The target is a DUF2190 family protein from Dethiosulfovibrio, and the binder is a 78-residue minibinder.

Target sequence: MRTYVEIGGRMDYTPTEDVSVDDVVVLGGRIGVATTDIPAGKMGVLAVVGVFRLPAVTGTAFAPGEALYWDASAGSLTRDGTGNKPLAGYAWTPKVASANFGEVKID

Starting binder sequence: GETLTMDMKATKKKEGTRFKVFITYEDGSEEYAPFTEKNADAVRKEKGISPKVFSVIKKFVEENKDKSAKKKVRLTVN

Predicted starting complex, target first:
Amino acid sequence: MRTYVEIGGRMDYTPTEDVSVDDVVVLGGRIGVATTDIPAGKMGVLAVVGVFRLPAVTGTAFAPGEALYWDASAGSLTRDGTGNKPLAGYAWTPKVASANFGEVKID
Amino acid sequence: GETLTMDMKATKKKEGTRFKVFITYEDGSEEYAPFTEKNADAVRKEKGISPKVFSVIKKFVEENKDKSAKKKVRLTVN
């Protein structure tokens, strides 16, 4: 019997509500990103590893390597992990404060 | 006139349909606005969305209050 299962870059996911492509899906303490539209009740695939360009708070800069969290109510990346926000990953490239998007390495 | 592209998405949710708009302006700049029917006007003000662009968004919202849908629009402003 083997302990290895798979590389782990993708996971199967069956939502209870519609999920649209590029939506962030909270998976307990982490996130995944929908790579296609996934109708409620249908199996789809989430990307759970990789560098993703996601909406991000304005007014806050990101430096590479900073921990980034997903604020589900705002629909954006933030450095502010208070309120039990899931860890999205770590900033991959710099984000200036005024930018609407940031790049995060999800792993 | 100014030309822009709007990618609009509605995603049906139990608490009400969620909307997302991506706007690409002629100069290449981008705007992203997630919203619900209830907070759409507040988001318009926060993002500085022009009245003509917002009228297109409102039409999309009215058409898709209770279903998932996508629409891409090319808009020219004189």

The site on the target is largely acidic on one side, where E17, D18, D22, D23 and D37 accompany T16, V19, S20 and V21. The rest offers the rings of P55, W70 and F101, the polar side chains of R53 and N100, and a run of small residues from A72 to S76.

Every structure and every change in binding described here is a prediction, with no measurement behind it. The starting design, which is the current lead at the outset, has no reliably predicted position on the target.

## Variant 1: K13L, P34Y

K13L in a binder loop and P34Y on strand 3 together rank lower than the starting design. Both add hydrophobic surface, but the binder has no dependable placement before or after, so contacts cannot explain the drop. Neither substitution is kept.

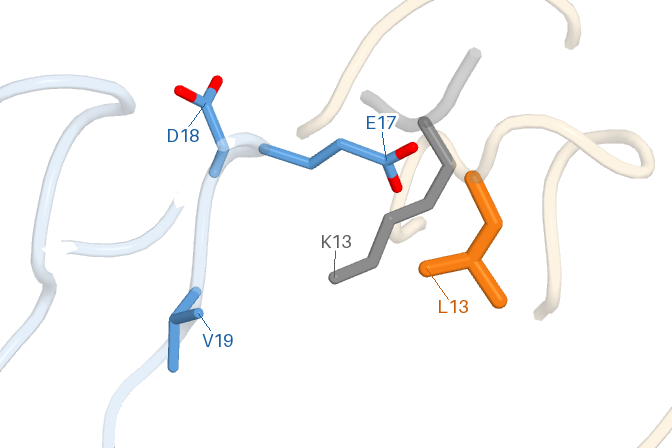
K13L is shown near target E17, D18 and V19, with the old side chain in gray, the new one in orange and target residues in blue. These views use one predicted model apiece and draw its polar contacts as dashes; some don't hold up in repeat predictions, and the text doesn't count them.

## Variant 2: K9R, K12L

With K9R and K12L, both on strand 1, the binder comes out behind in the prediction. Position 9 stays positive while position 12 trades its charge for a hydrophobic branch. The binding mode remains uncertain, and the starting design stays the current lead.

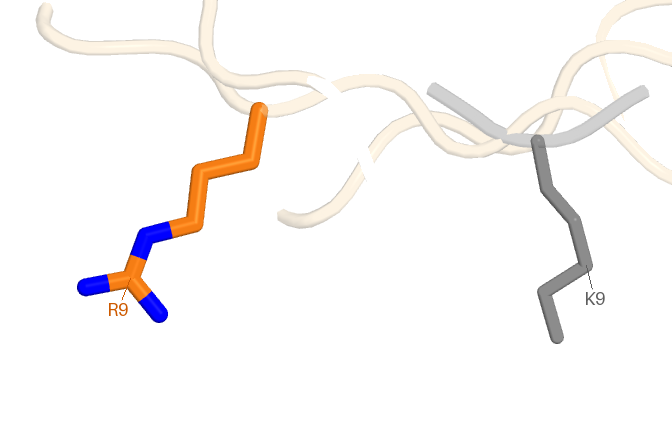
K9R is shown with the old binder laid onto the new pose and no target residue near enough to draw.

## Variant 3: F22Q, Y32D

Pairing F22Q on strand 2 with Y32D on strand 3 lowers the ranking. Aromatic rings give way to polar groups, one of them an acid that may suit an acidic site poorly. With no trustworthy pose, that is only a chemical guess. Both are dropped.

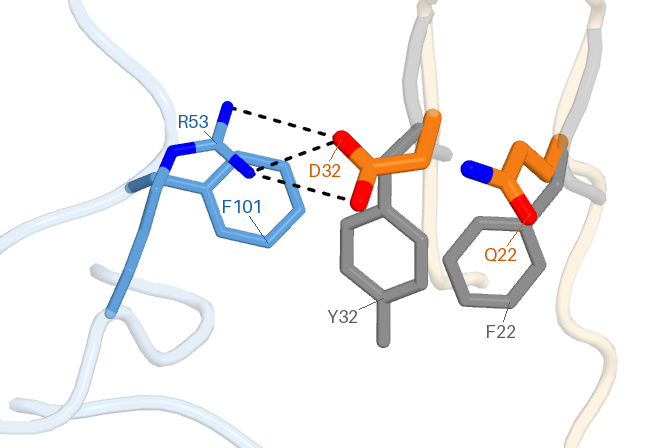
Y32D and F22Q appear with target R53 and F101, the old binder superimposed on the new pose.

## Variant 4: K12E, K70R

K12E on strand 1 and K70R on strand 4 fall behind the current lead in the prediction. The first reverses a charge and the second preserves one. The reversal could be unwelcome near the target's carboxylates, but the binder is still not reliably placed and the effects cannot be separated.

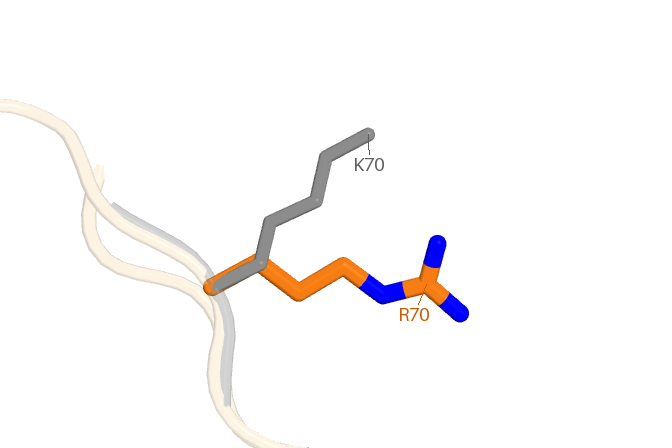
K70R is shown with the old binder overlaid on the new pose and no target residue within drawing range.

## Variant 5: T11V, Y32R, K70R

This variant combines T11V, Y32R and K70R, and it ranks lower. Strand 1 loses a hydroxyl, strand 3 exchanges an aromatic ring for a cation, and strand 4 keeps its charge. The added positive charge does not produce a defined complex, and the set is discarded.

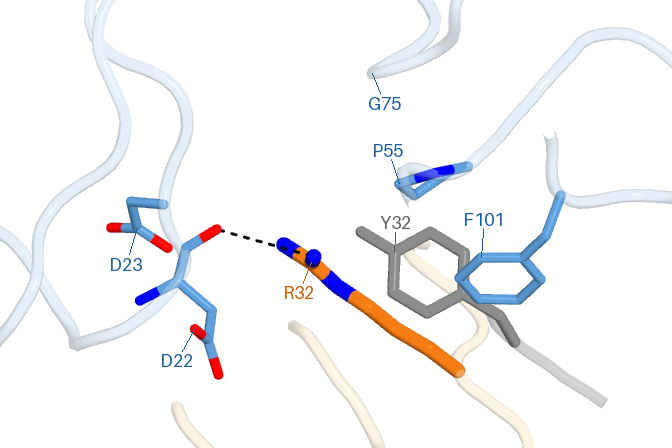
Y32R is shown among target D22, D23, P55, G75 and F101.

## Variant 6: K9R, K12D, S68K

The prediction puts K9R and K12D on strand 1, together with S68K in a loop, behind the starting design. Position 12 turns acidic while position 68 turns basic. This rearrangement of charge leaves the docking unresolved, so no particular contact accounts for the result.

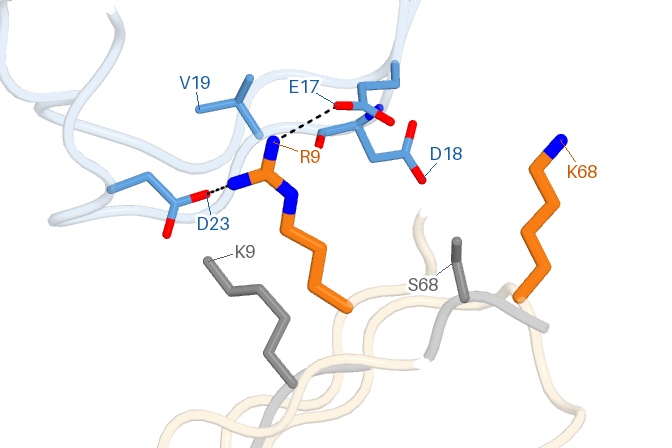
K9R and S68K appear with target E17, D18, V19 and D23, the old binder laid onto the new pose.

## Variant 7: A10L, K13N, K47S

A10L on strand 1, K13N in the following loop and K47S on helix 1 rank lower as a group. Removing lysines might weaken attraction to the acidic site, although there is no credible pose against which to check the idea. The current lead is unchanged.

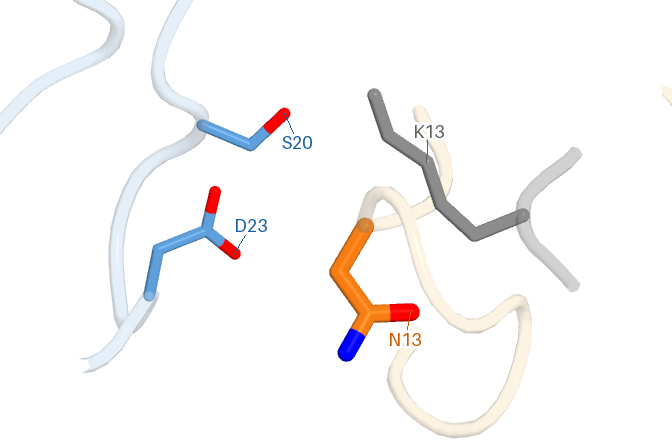
K13N is shown with target S20 and D23, the old binder superimposed on the new pose.

## Variant 8: E31P, Y32F

The adjacent substitutions E31P and Y32F on strand 3 come out behind in the prediction. Proline lacks a backbone NH and often disrupts strands, whereas phenylalanine only removes the tyrosine hydroxyl. Proline is therefore the likelier liability, but neither is tested alone and the placement stays uncertain.

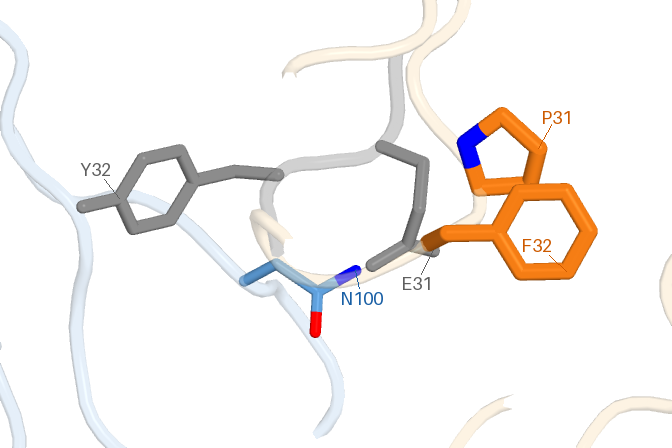
Y32F and E31P appear near target N100, the old binder overlaid on the new pose.

## Variant 9: K9L

K9L alone ranks about level with the starting design. Replacing this strand 1 charge with a hydrophobic side chain makes little difference to a binder that has no settled position either way. The substitution is not carried forward.

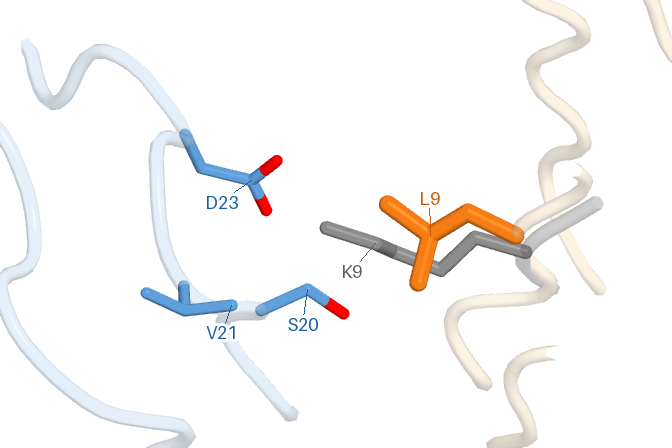
K9L is shown beside target S20, V21 and D23.

## Variant 10: K12R, P34Q

K12R on strand 1 and P34Q on strand 3 come out far ahead in the prediction. The binder now adopts a well-defined position on the target. Its Q34 hydrogen bonds to the backbone of target A72 and S73 and rests against A74, while its R12 only grazes target D18.

Small residues leave their backbone accessible, which suits the amide of glutamine, and removing proline may also make strand 3 more regular. The contacts point toward P34Q, though the pair does not isolate it. This variant becomes the current lead.

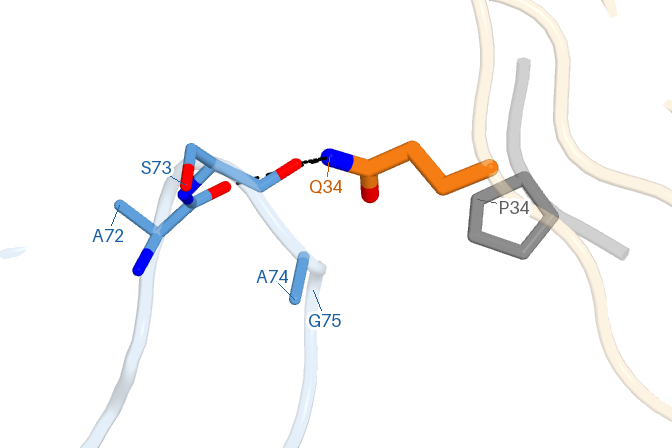
P34Q is shown with target A72, S73, A74 and G75.

## Variant 11: K20R, Y32M, K70R

Adding K20R, Y32M and K70R raises the ranking. On strand 2, binder R20 keeps the salt bridge that lysine makes with target D23. Binder M32 still lies against target P55 but lacks the tyrosine's contact with F101, and R70 gives up a salt bridge to target D37 for a glancing contact with V21.

Elsewhere, binder K13 gains a salt bridge to target E17 and binder F22 meets P55, while binder K9 loses its bridge to D23. These mixed changes do not single out a cause for the gain. All three substitutions enter the current lead.

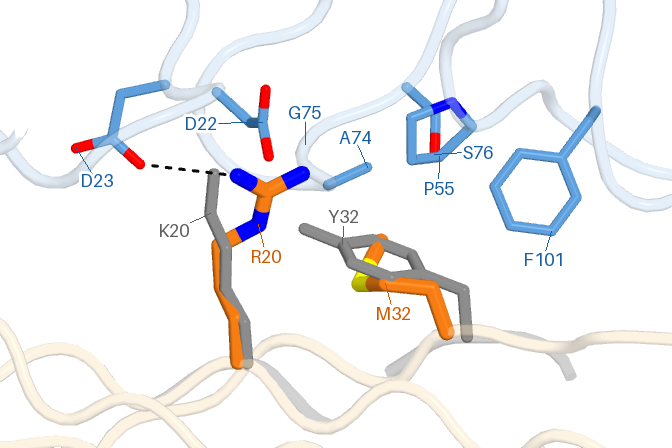
Y32M and K20R appear with target D22, D23, P55, A74, G75, S76 and F101.

## Variant 12: R20K, F22Y, Q34V

R20K, F22Y and Q34V leave the binder far behind in the prediction. In the current lead, R20 pairs with target D23, F22 sits against target P55 and F101, and Q34 bonds to the backbone of target A72 and S73. The variant no longer has a dependable pose at all.

Valine cannot make glutamine's side-chain hydrogen bonds, and tyrosine brings a hydroxyl to a nonpolar contact. Either could contribute, as could the shorter cation at position 20. None is kept.

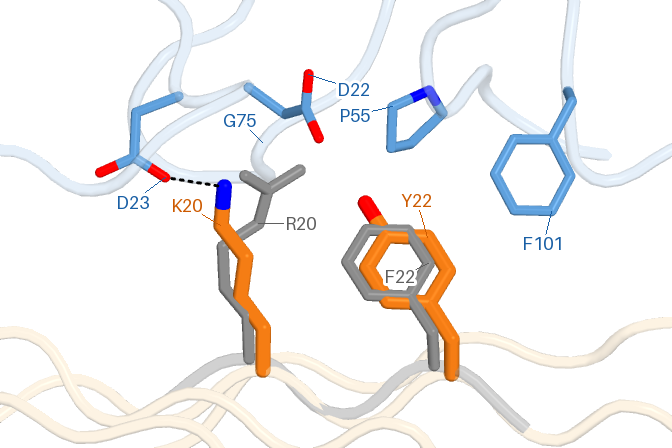
R20K and F22Y are shown with target D22, D23, P55, G75 and F101.

## Variant 13: M32F

On its own, M32F ranks higher. Where methionine reaches only target P55, phenylalanine lies against both P55 and F101. Binder R70 also settles against target V21, while binder F22 loses its contact with P55.

Here the gain belongs to a single substitution. A broad, rigid ring probably covers the target's proline and phenylalanine better than a flexible methionine does. F32 also appears in the lower-ranked variant 8, but there it comes with a neighbouring proline and a binder lacking a defined pose. M32F joins the current lead.

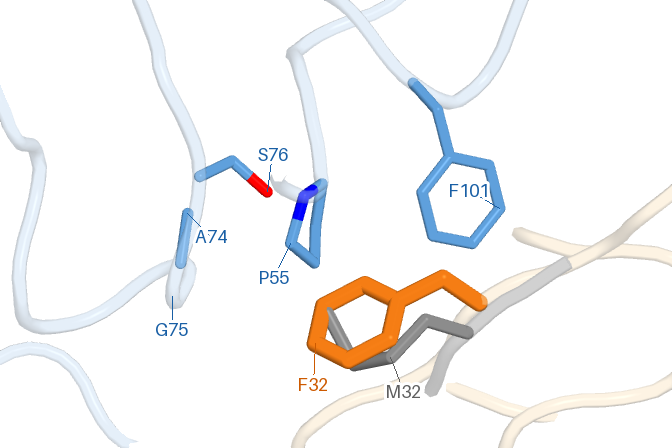
M32F is shown among target P55, A74, G75, S76 and F101.

## Variant 14: K9V, R12K, R44K

With K9V, R12K and R44K, the design comes out ahead in the prediction. Binder K9 makes a salt bridge to target D22 and a hydrogen bond to the backbone of V21, whereas V9 merely brushes S20. Position 12 skims target E17 and D18 with either side chain, and position 44 on helix 1 has no lasting target contact in either form.

Binder K14 gains packing against target T16, and R70 loses its packing against V21. The contacts do not readily explain the improvement, though valine's preference for strands might help steady strand 1. All three are carried forward, and the return to K12 shows that the pose does not require arginine there.

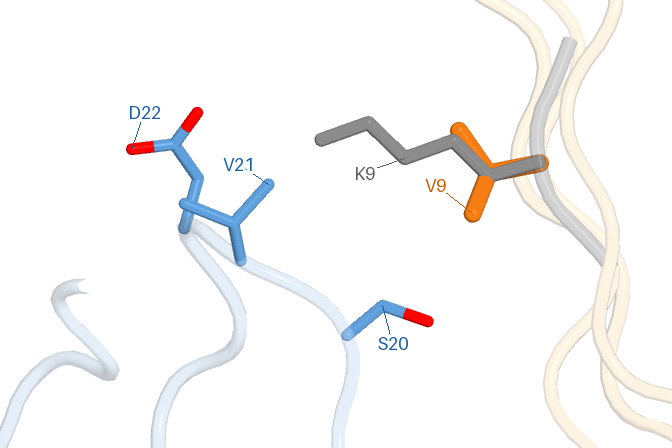
K9V appears beside target S20, V21 and D22.

## Variant 15: R20K, Q34I, R70K

R20K, Q34I and R70K leave the ranking essentially unchanged. The binder's lysines preserve the salt bridges from position 20 to target D23 and from position 70 to target D37, suggesting that either cation can serve.

Binder I34 loses glutamine's hydrogen bonds to target A72 and S73 and makes only light contact with S73, A74 and G75. Those bonds thus appear dispensable in this combination, which cautions against blaming variant 12 on their loss alone. The current lead is retained.

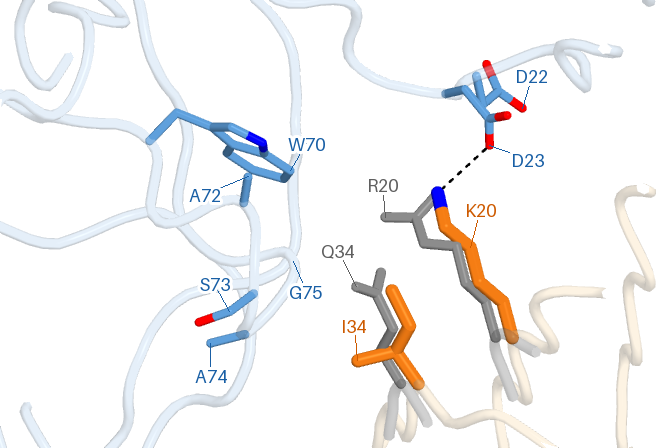
Q34I and R20K are shown with target D22, D23, W70 and A72 through G75.

## Variant 16: R18Y, F32M

R18Y on strand 2 with F32M on strand 3 ranks far lower. Binder R18 forms a salt bridge with target D23, while Y18 finds no stable partner. M32 keeps contact with target P55 and F101 but not G75. Binder K13 also loses its bridge to E17, K14 leaves T16, and Q34 trades its bond to the backbone of target A72 for bonds to A74 and G75.

Variant 13 already favors phenylalanine over methionine. The larger gap here suggests that removing the charge at position 18 adds a cost of its own. Both substitutions are rejected.

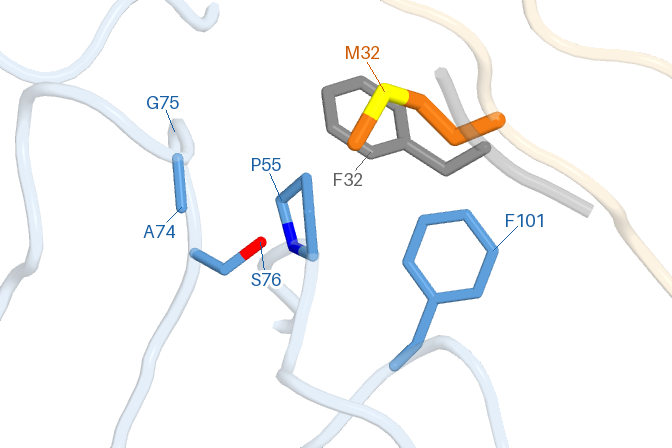
F32M appears with target P55, A74, G75, S76 and F101.

## Variant 17: V9L, R18K, F32L

The prediction places V9L, R18K and F32L far behind the current lead. Binder L9 fits more closely against target S20 than valine does, but K18, despite its charge, does not hold the salt bridge to D23. L32 touches target P55 and F101 and loses G75. Binder E30 comes away from F101, and Q34 shifts from the backbone of target A72 and S73 toward G75 and P55.

Arginine's reach may matter at position 18, and a flat ring at position 32. As in variant 16, they change together, so their shares of the loss are unknown. None of the three is kept.

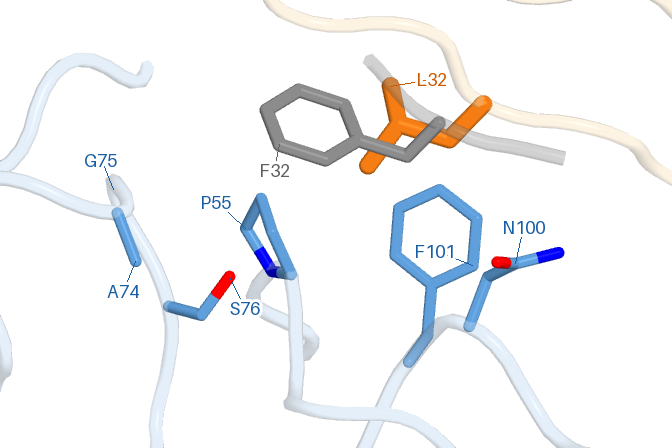
F32L is shown among target P55, A74, G75, S76, N100 and F101.

## Variant 18: F22I, E31D, R70K

F22I, E31D and R70K come out roughly even with the current lead. Binder I22 packs against target F101 as phenylalanine does, so an aromatic ring seems optional there. D31 makes a hydrogen bond to target N100, where glutamate only skirts N100 and F101, and K70 maintains the salt bridge to target D37. The set brings no clear net benefit and is not adopted.

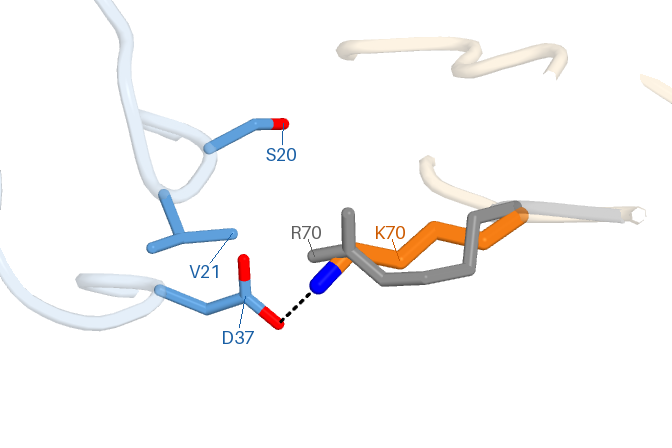
R70K is shown near target S20, V21 and D37.

## The final design and what the target favors

The best design is variant 14, which ranks far higher than the start and has a confidently predicted interface. It carries K9V, K20R, Y32F, P34Q, R44K and K70R.

Final binder sequence: GETLTMDMVATKKKEGTRFRVFITYEDGSEEFAQFTEKNADAVKKEKGISPKVFSVIKKFVEENKDKSARKKVRLTVN

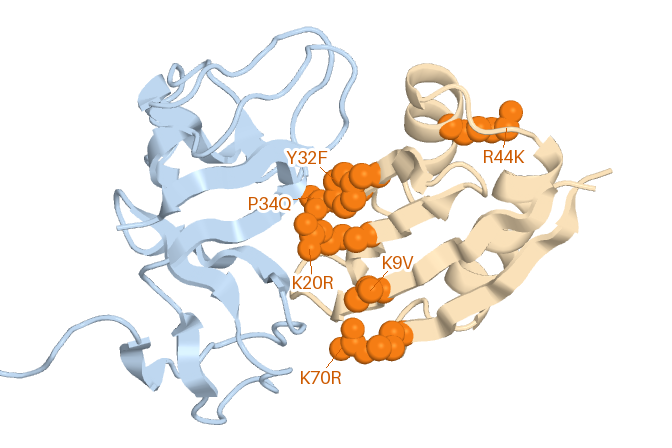
The whole final complex is shown with the target in pale blue, the binder in pale orange and side chains that differ from the start as orange spheres.

The predictions favor a binder that meets the target's acids with positive side chains. Binder R18 and R20 pair with target D23, K13 with E17, and R70 with D37. Lysine appears acceptable at positions 20 and 70, while at position 18 only arginine, of the residues tried, holds the bridge. Supporting hydrogen bonds run from binder T11 to target S20, from K13 and S68 to D18, and from the backbone of K14 to E17. Binder E30 complements target R53 and also contacts N100 and F101.

Against target P55, G75 and F101, the predictions favor phenylalanine at binder position 32, the only improvement traced to a single substitution. A nonpolar residue at position 22, phenylalanine or isoleucine, adds packing on F101. Glutamine at position 34 suits the backbone of target A72 and S73, although isoleucine is tolerated in one combination.

The main things to avoid are replacing binder R18 and F32 together, and combining R20K, F22Y and Q34V. Variants with a charge at position 32, an acid at position 12 or proline at position 31 also rank lower, though that evidence is weaker because each carries other substitutions and lacks a reliable pose.